Residue replacements in an antibody against a bacterial sorting domain

The antibody here covers one face of its target: a run of neighboring strands, with a few loop residues at the edge. That face mixes greasy side chains with positively charged ones. The target is a secretion system C-terminal sorting domain-containing protein from a bacterium. Everything reported below, structures and binding effects alike, is computed; nothing has been measured in a laboratory.

Target: MWRNPTGINRFPERTFIDKIPSLTTGVLRIRFGLAKEGYVNIQVYDLTGRCVETIVNKRMGRGYYNITRSFYSHPDGVYFVKMRVGEISRMEKIIRLR
Starting antibody, VH and VL: VH: QVQLKQSGPGLVQPSQSLSITCTVSGFSSTNYSDHWVRQSPGKGLEWLGLIDEDGIEAYSPAFISRLSISEDNSKSQVFFKMNSLQADDTAIYFCAREDRDSSGKRSMYWGQGTSVTVSS VL: DIVMTQSQKFMSTTVGDRVSITCKASQNVGIYVAWYQQKPGQSPKLLIYSTSNRQTGVPDRFTGSGSGTDFTLTISNMQSEDLADYFCQQYNYYSNYTFGGGTKLEIK

Modelled complex:
């Protein structure tokens, strides 16, 4: 669910990235917020360090964002989602099993 | 020139879902977002949400619990689905493409609108 | 939610007049205000973006001004084809755009 969704007239006071949920349906869901305009880069890497997908690479404004990606075309294995959202960055391990 | 064409039913019964398809044709930049906006006599123009060229979705907080926006870029189509419609959801629903060029110039291209009546 | 208020719902005017339509934001929106024209049975048409930049094809008689919370669309030398509803819109954030309630221009 959205970070700080109550009141509907509030925007993020701080830039944040939500924890990525498990790939229960083979779908990657990424949620984040920008407190001010900033650059967003989100990429997926395999175990060899190869970038297998660039999900976002652009400047974005203040707001709450949701991204949904099918992971069906990628082989089973371990992947790393590297996220740069404005002034913060984060990397999360995800596991695709089938 | 960018053109947007909308399809979808005009009558919806209470508590049912509304689905509208917006088909985009013509040349557009690679920096765009597709918006959904509705217009009603009592409330005027209301922004509902968007999906952009990267598939990033953003929603009005007032509609986020019952609205989903999706796309099929292979067909240049954007889909609008809103659940649990009630009488005060009666409105004309528009899709619109906001196109941004490299100089920062903004252009807006609107669909023709889909008139939706929710019978009470 | 940023509320955009157009205090005049209706304005009566005549051809050749100078008309000013105002819009007030409930909080600072910088310069990120657009103006739209809408004629009966038609979709909105973007006239002005970023407070004062005219969209391609918009006549010079349309000018936009303001900043922060107070914004104005001015039509100099009013023409009969300018009979329409006019809406302001803030887009200070990439999401949650909001529109003013509209101002309908009528010929006396």
């Amino acid at each position: 669910m959205w970070r700080n969704p109550t009141g509907i007239n509030r925007f993020p006071e701080r830039t944040f990235i939500d924890k990525i949920p498990s790939l229960t349906t083979g779908v990657l869901r990424i949620r984040f917020g920008l407190a001010k305009e900033g650059y967003v880069n989100i990429q997926v890497y395999d175990l060899t360090g190869r970038c297998v997908e660039t999900i976002v690479n652009k400047r974005m404004g203040r707001g709450y964002y949701n991204i949904t990606r099918s992971f069906y075309s990628h082989p089973d294995g371990v992947y790393f989602v590297k996220m740069r959202v404005g002034e913060i960055s984060r990397m999360e391990k995800i596991i695709r099993l089938r | 020139q960018v053109q947007l064409k909308q399809s979808g039913p005009g009558l919806v019964q209470p508590s049912q879902s509304l689905s509208i398809t917006c088909t985009v044709s013509g040349f557009s930049s690679t920096n765009y977002s597709d918006h959904w906006v509705r217009q009603s006599p009592g409330k005027g123009l209301e922004w509902l949400g968007l999906i952009d060229e990267d598939g990033i979705e953003a929603y009005s907080p007032a509609f986020i619990s019952r609205l989903s926006i999706s796309e099929d870029n292979s067909k240049s189509q954007v889909f609008f689905k809103m659940n649990s419609l009630q009488a005060d959801d009666t409105a004309i629903y528009f899709c619109a493409r906001e196109d941004r060029d490299s100089s920062g110039k903004r252009s807006m291209y609107w669909g023709q609108g889909t008139s939706v009546t929710v019978s009470s | 939610d940023i509320v955009m208020t157009q205090s005049q719902k209706f304005m009566s005017t005549t051809v050749g007049d100078r008309v000013s339509i105002t819009c007030k934001a409930s909080q600072n929106v910088g310069i990120y205000v657009a103006w739209y024209q809408q004629k009966p049975g038609q979709s909105p048409k973007l006239l002005i973006y970023s407070t004062s930049n005219r969209q391609t094809g918009v006549p010079d008689r349309f000018t936009g001004s303001g900043s922060g919370t107070d914004f104005t669309l001015t039509i100099s030398n009013m023409q009969s084809e300018d009979l329409a509803d006019y809406f302001c819109q803030q887009y200070n954030y990439y999401s949650n755009y909001t529109f003013g309630g509209g101002t309908k221009l009528e010929i006396k």

Residues are numbered sequentially along each chain as shown. On the target, the covered strand residues include V56, K58, M60, Y65, N66, I67 and R69, while W2, F11 and R62 lie in loops. In the starting model, CDR-H2 of VH supplies most of the contacts. VH D52 and D54 form salt bridges with target K58, VH I56 sits among greasy target side chains, and VH E57 hydrogen-bonds to target N66. From VL, CDR-L3 adds Y93 against target R62, Y94 against target M60 and N96 against target F11. Each mutant below is compared with the running best, which changes only when a mutant replaces it.

1. What do four replacements do together: VH D52->E, VH Y59->F, VL Y93->H and VL N96->H? D52 holds the salt bridge with target K58, Y59 has only slight contact with target W2, Y93 lies against target R62, and N96 rests on target F11. Result: the set is disfavored by the calculation, and the starting design remains the running best. None of the four new side chains is placed reliably, so the model offers no contacts to explain the drop, and no single replacement can be blamed.

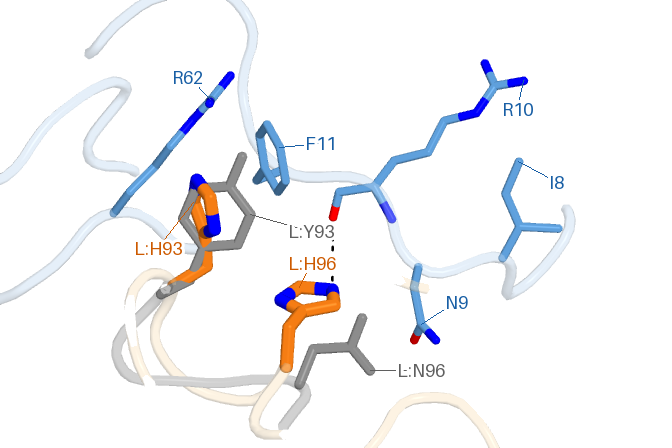
VL Y93->H and N96->H near target R62 and F11, with the old side chains in gray, the new ones in orange and the target's residues in blue. Throughout, dashed lines are the polar contacts of just the one model drawn; the text counts only contacts that most of the models share.

2. Does CDR-H2 tolerate VH D54->H? The aspartate forms a salt bridge with target K58, and its backbone hydrogen-bonds to target R69. Result: predicted binding is weaker, so D54 stays. The model does not settle on a position for H54. A likely reason is charge: histidine lacks the negative charge that aspartate offers to a lysine.

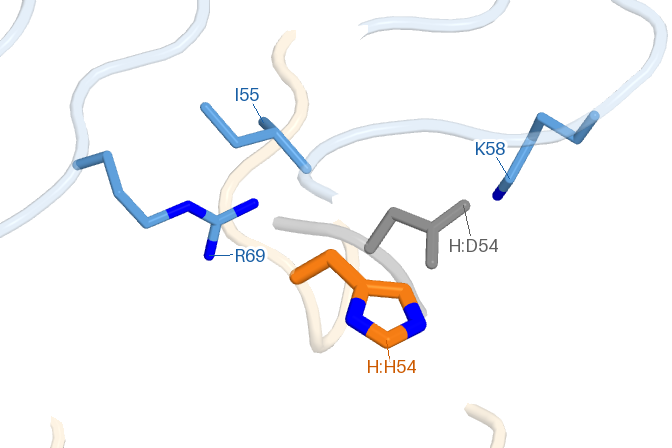
VH D54->H, drawn with target K58 and R69.

3. What if VH D52->N is made alone? Asparagine is almost the same size as aspartate but neutral, and D52's contact is the salt bridge with target K58. Result: the mutant ranks worse than the running best and is not carried forward. N52 has no trustworthy placement. Since size barely changes, the missing negative charge is the probable cause.

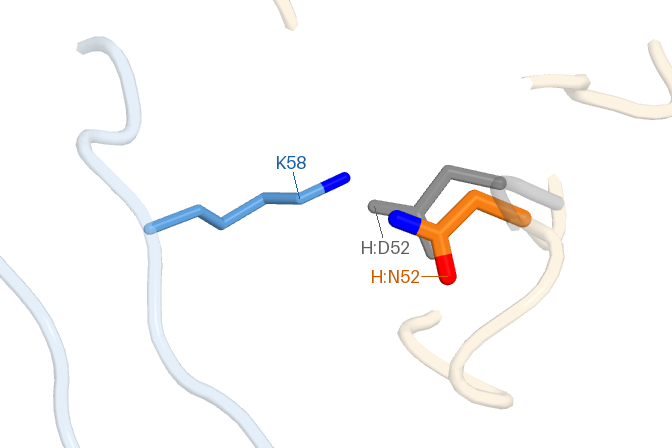
VH D52->N, drawn with target K58.

4. How does a mixed set fare: VH I56->L, VH R106->L, VL N92->K and VL S95->M? I56 packs against target V56, M60, Y65 and I67. S95 only grazes target R62 and G63, while R106 and N92 have no steady contact with the target. Result: the predicted effect is negative, and the running best is unchanged. No new side chain is positioned with confidence. With four replacements at once, the contacts cannot say which one does the harm.

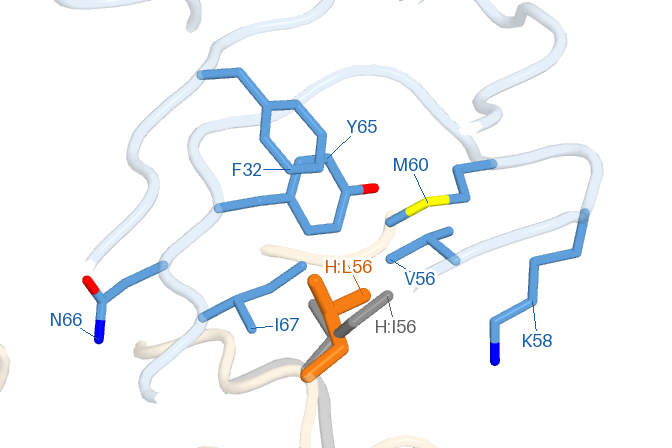
VH I56->L, drawn with target V56, M60, Y65 and I67.

5. Can VH E57->D, one carbon shorter but equally charged, do the same job? E57 is tied to target N66 twice, by a backbone-to-backbone hydrogen bond and by a further hydrogen bond. Result: the calculation disfavors the shorter residue, and E57 is kept. D57 has no dependable pose. Because the charge is the same, the lost length is the likelier explanation.

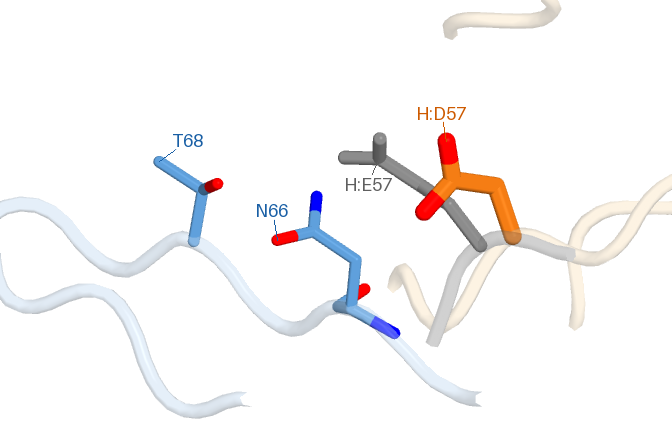
VH E57->D, drawn with target N66 and T68.

6. What does VH I56->T do at the center of CDR-H2? Threonine is smaller than isoleucine and carries a polar hydroxyl. The isoleucine packs against target V56, M60, Y65 and I67. Result: this mutant is predicted to destabilize the complex, so I56 remains. T56 is not placed clearly. The added polarity probably suits these mostly greasy neighbors poorly.

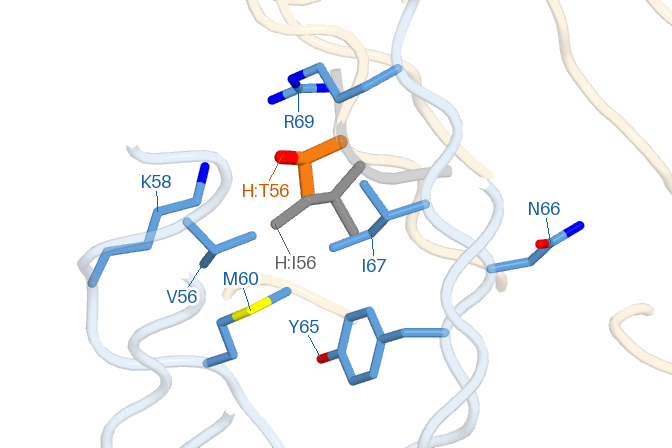
VH I56->T, drawn with target V56, M60, Y65 and I67.

7. Do both chains accept change at once, with VH D52->E, VH I56->V, VL Y93->Q and VL Y94->Q? The first two positions meet target K58 and the greasy strand residues; the two tyrosines lie against target R62 and M60. Result: the combination ranks worse, and the running best stands. The new residues have no reliable poses. The set mixes mild changes in VH with the loss of two aromatic rings in VL, and the calculation does not separate their effects.

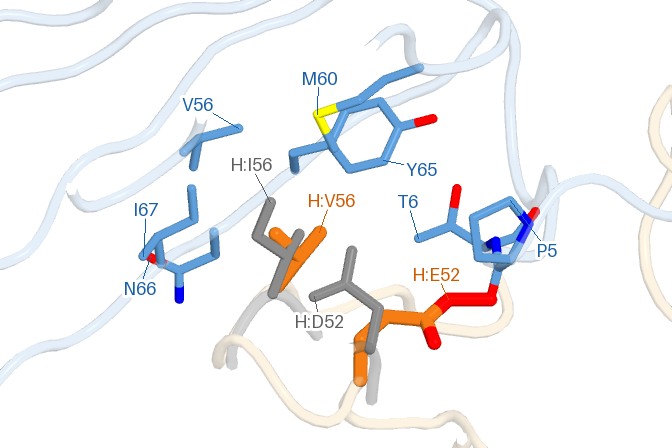
VH I56->V and D52->E, drawn with target V56, M60, Y65 and I67.

8. What about VH N31->K, VH I56->L, VH D99->V and VL S95->N together? I56 has its greasy contacts and S95 a slight touch on target R62 and G63; N31 and D99 have no steady contact with the target. Result: predicted binding is essentially unchanged, and the running best is retained. L56 keeps target M60, Y65 and I67 but no longer packs on target V56. N95 hydrogen-bonds to target Y65 and to the backbone of target R62, and VH D54 gains a salt bridge with target R69. Against that, VL N96 loses its packing on target F11. These gains and losses may roughly cancel.

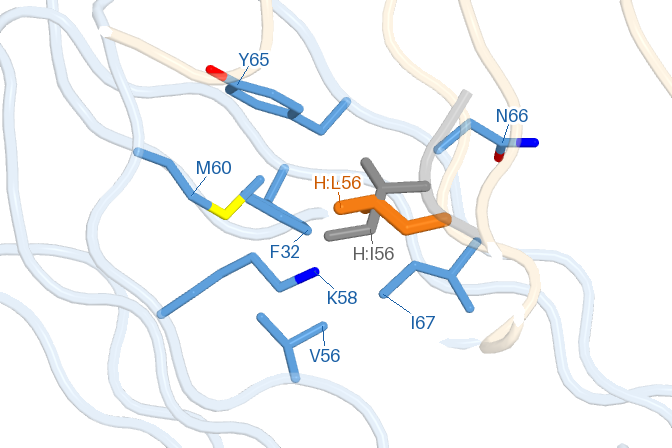
VH I56->L, drawn with target V56, M60, Y65 and I67.

9. Is VH D54->E, which lengthens the side chain but keeps its charge, any different from D54? The aspartate bridges to target K58, and its backbone hydrogen-bonds to target R69. Result: the calculation sees no real difference, and D54 stays in the running best. E54 makes the same two contacts. The shared negative charge plausibly accounts for the match.

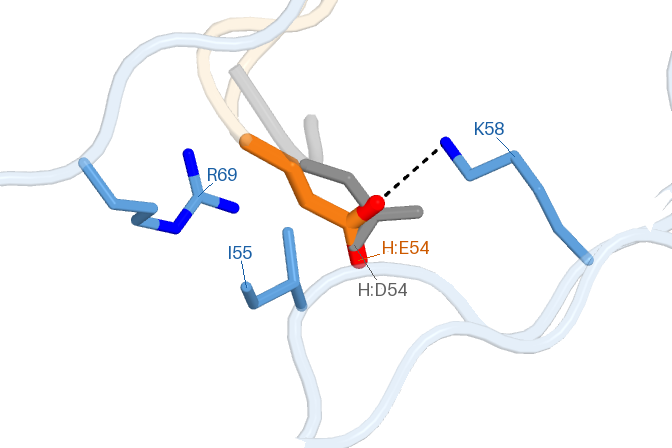
VH D54->E, drawn with target K58 and R69.

10. Can VL Y94->I replace an aromatic ring with a smaller greasy side chain? Y94 packs on target M60. Result: the replacement is predicted to weaken binding, and Y94 is kept. I94 is not placed with confidence. The contacts do not explain the result, since isoleucine is also greasy and could in principle suit a methionine.

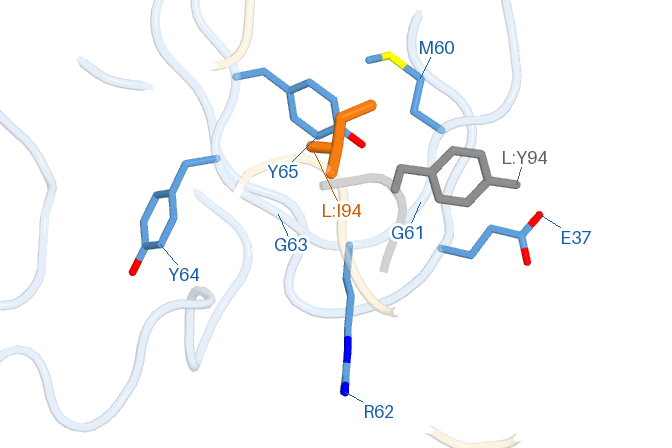
VL Y94->I, drawn with target M60, R62 and Y65.

11. What happens with VH G55->R, where a residue with no side chain becomes a long, positively charged one? G55 only skims target N66 and R69. Result: the mutant is favored by the calculation and becomes the running best. R55 packs on target R69 and hydrogen-bonds to the backbone of target T68. It also brings like charge close to R69, which should count against it. The likely benefit is reach: arginine makes contacts that glycine cannot.

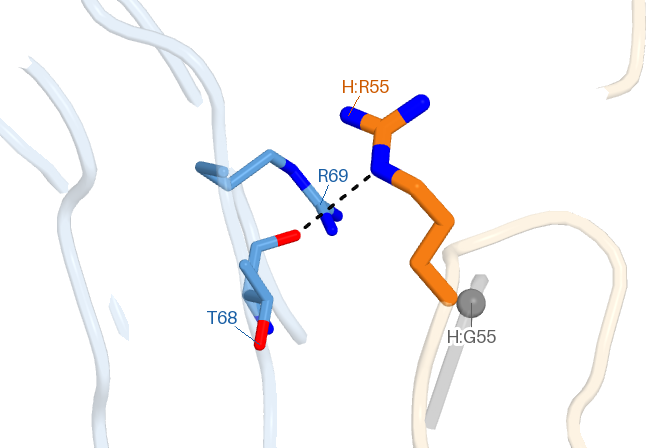
VH G55->R, drawn with target T68 and R69.

12. With R55 in place, what does VH I56->V do on its own? Valine is one carbon smaller and still greasy. In this running best, I56 packs on target V56, K58, M60 and I67. Result: predicted binding is stronger, and V56 is carried forward. The new valine packs on target M60, Y65 and I67, while VH E53 gains a salt bridge with target K58. A smaller greasy side chain may simply fit better here.

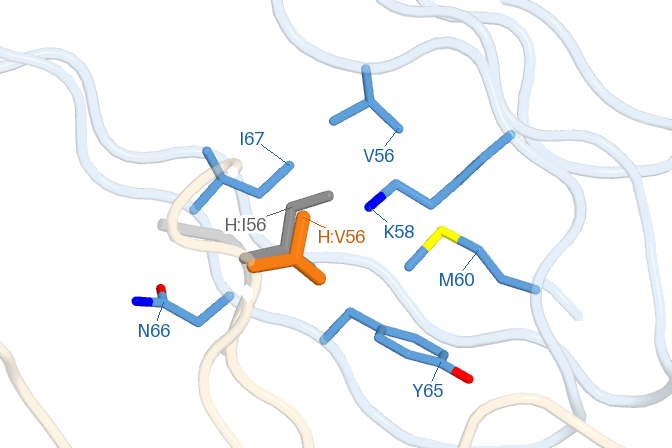
VH I56->V, drawn with target K58, M60, Y65 and I67.

13. What if VL Y93->N and VL Y94->P remove both tyrosines? Y93 now packs on target E37 and G61, and Y94 on target K58, M60 and Y65. Result: the pair ranks better than the running best and takes its place. N93 hydrogen-bonds to the backbone of target R62, whereas P94 has no steady contact with the target. Elsewhere, VH Y59 gains a backbone-to-backbone hydrogen bond with target Y64, and VH P61 packs on that tyrosine. The VH E53 salt bridge and a VL N96 hydrogen bond to the backbone of target R62 are lost. The polar N93 may help through its new bond, but the pair was not split.

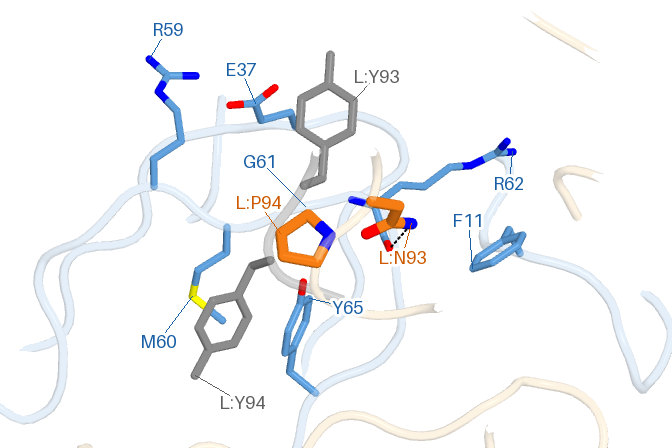
VL Y93->N and Y94->P, drawn with target M60, R62 and Y65.

14. How does VH D52->R, a full reversal of charge, behave opposite target K58? In the running best, D52 still forms its salt bridge there. Result: the mutant ranks far worse, and D52 is kept. R52 has no settled pose. Two positive charges facing each other would be expected to repel, which fits the size of the drop.

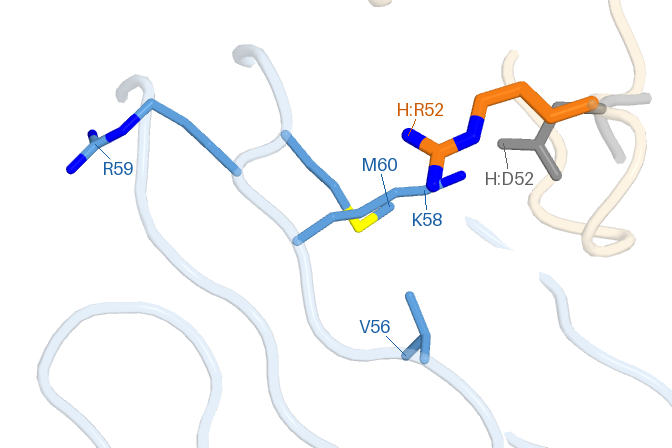
VH D52->R, laid onto the earlier design's pose, with target K58 and M60.

15. Do replacements away from the target matter: VH S33->A, VH D34->V, VL N53->S and VL N92->K? None of the four original residues has a steady contact with the target. Result: the predicted effect is positive, and the set becomes the running best. The new residues do not steadily touch the target either. The one recorded gain is the return of the salt bridge between VH E53 and target K58. The contacts do not show how these replacements produce it, or which of them matters.

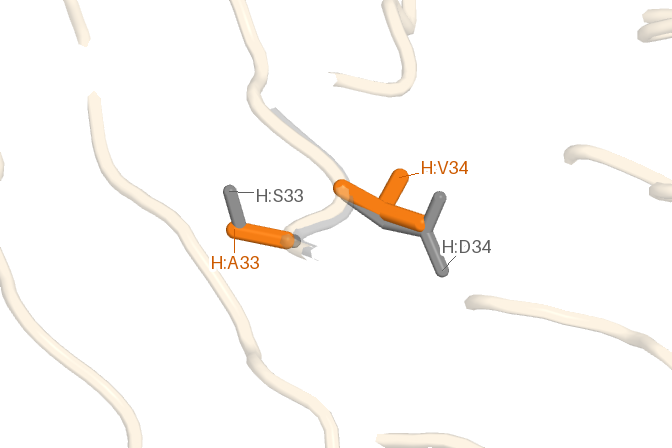
VH S33->A and D34->V, with no target residue close enough to be drawn.

16. Does the improved background change the answer for VH D52->N? D52 bridges to target K58, as before. Result: the calculation disfavors asparagine by a wide margin, and D52 remains. N52 now has a clear position but makes only slight contact with K58. That again points to the lost negative charge.

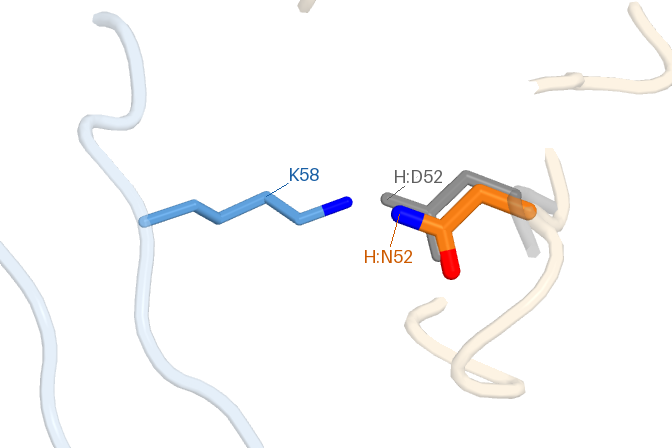
VH D52->N in the later background, drawn with target K58.

17. What does VL S95->N add when made alone? S95 now hydrogen-bonds to target Y65 and packs on it. Result: the mutant ranks worse than the running best, so S95 stays. N95 keeps both contacts with Y65 and even adds a hydrogen bond to the backbone of target R62. The contacts therefore do not explain the drop.

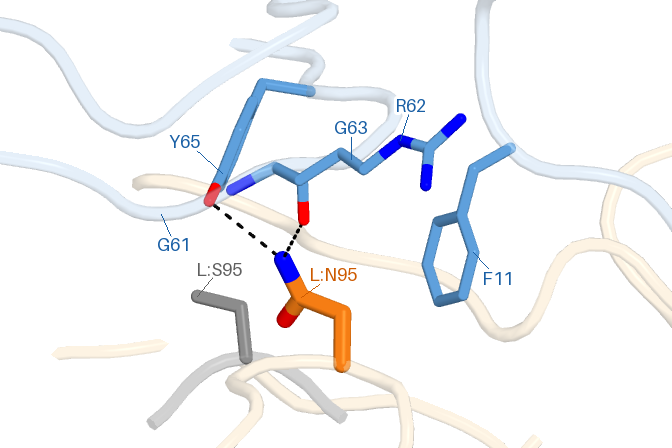
VL S95->N, drawn with target R62 and Y65.

18. What do VH D52->S, VH A58->S, VL S95->N and VL N96->F do together? D52 bridges to target K58, A58 packs on target Y65, S95 bonds to and packs on Y65, and N96 rests on target F11. Result: the set is predicted to destabilize the complex strongly, and the running best is unchanged. S58, N95 and F96 keep the contacts of the residues they replace. S52 barely reaches K58, and the VH E53 salt bridge disappears too. Lost negative charge at K58 is a plausible cause, though four replacements came together.

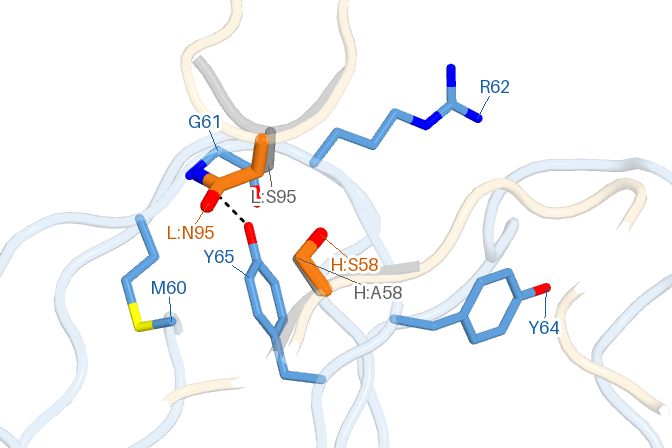
VL S95->N and VH A58->S, drawn with target R62, Y64 and Y65.

The overall best is the running best set by mutant 15. It differs from the start by S33->A, D34->V, G55->R and I56->V in VH, and by N53->S, N92->K, Y93->N and Y94->P in VL. It is predicted to bind far better than the starting design.

Final antibody, VH and VL: VH: QVQLKQSGPGLVQPSQSLSITCTVSGFSSTNYAVHWVRQSPGKGLEWLGLIDEDRVEAYSPAFISRLSISEDNSKSQVFFKMNSLQADDTAIYFCAREDRDSSGKRSMYWGQGTSVTVSS VL: DIVMTQSQKFMSTTVGDRVSITCKASQNVGIYVAWYQQKPGQSPKLLIYSTSSRQTGVPDRFTGSGSGTDFTLTISNMQSEDLADYFCQQYKNPSNYTFGGGTKLEIK

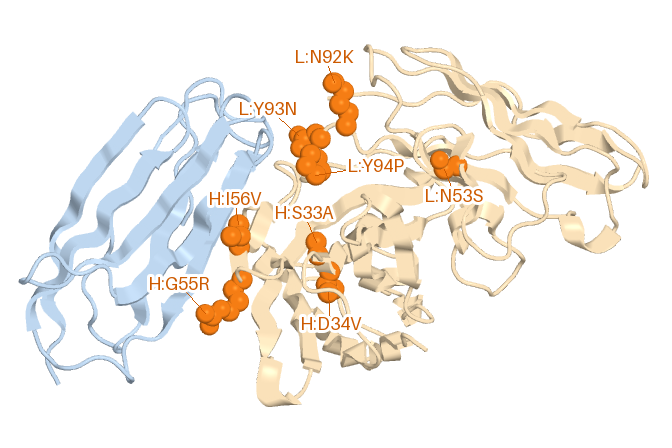
The whole final complex, with the target in pale blue, the antibody in pale orange and the side chains that differ from the start as orange spheres.

What does this target want from a binder? The predictions favor negative charge opposite target K58. VH D52 is the clearest case: asparagine is disfavored in two backgrounds, and arginine is far worse. Glutamate at 52 was tried only within losing sets, so its own effect is unknown. At VH 54, aspartate and glutamate rank alike while histidine ranks worse, so a negative charge seems to matter more there than exact length.

Beside that charged patch, VH 56 needs a greasy side chain for target M60, Y65 and I67. Valine is the best supported, and polar threonine is best avoided. VH 57 favors glutamate over the shorter aspartate for its bonds to target N66. VH 55 gains from arginine, despite the nearby positive charge of target R69.

The lessons from VL are less certain. Asparagine at 93 with proline at 94 is favored as a pair, while isoleucine alone at 94 is not. Serine at 95 is the safer choice beside target Y65. N96 rests on target F11, but its replacements were never tested alone. New contacts are no guarantee of a better rank, as S95->N shows.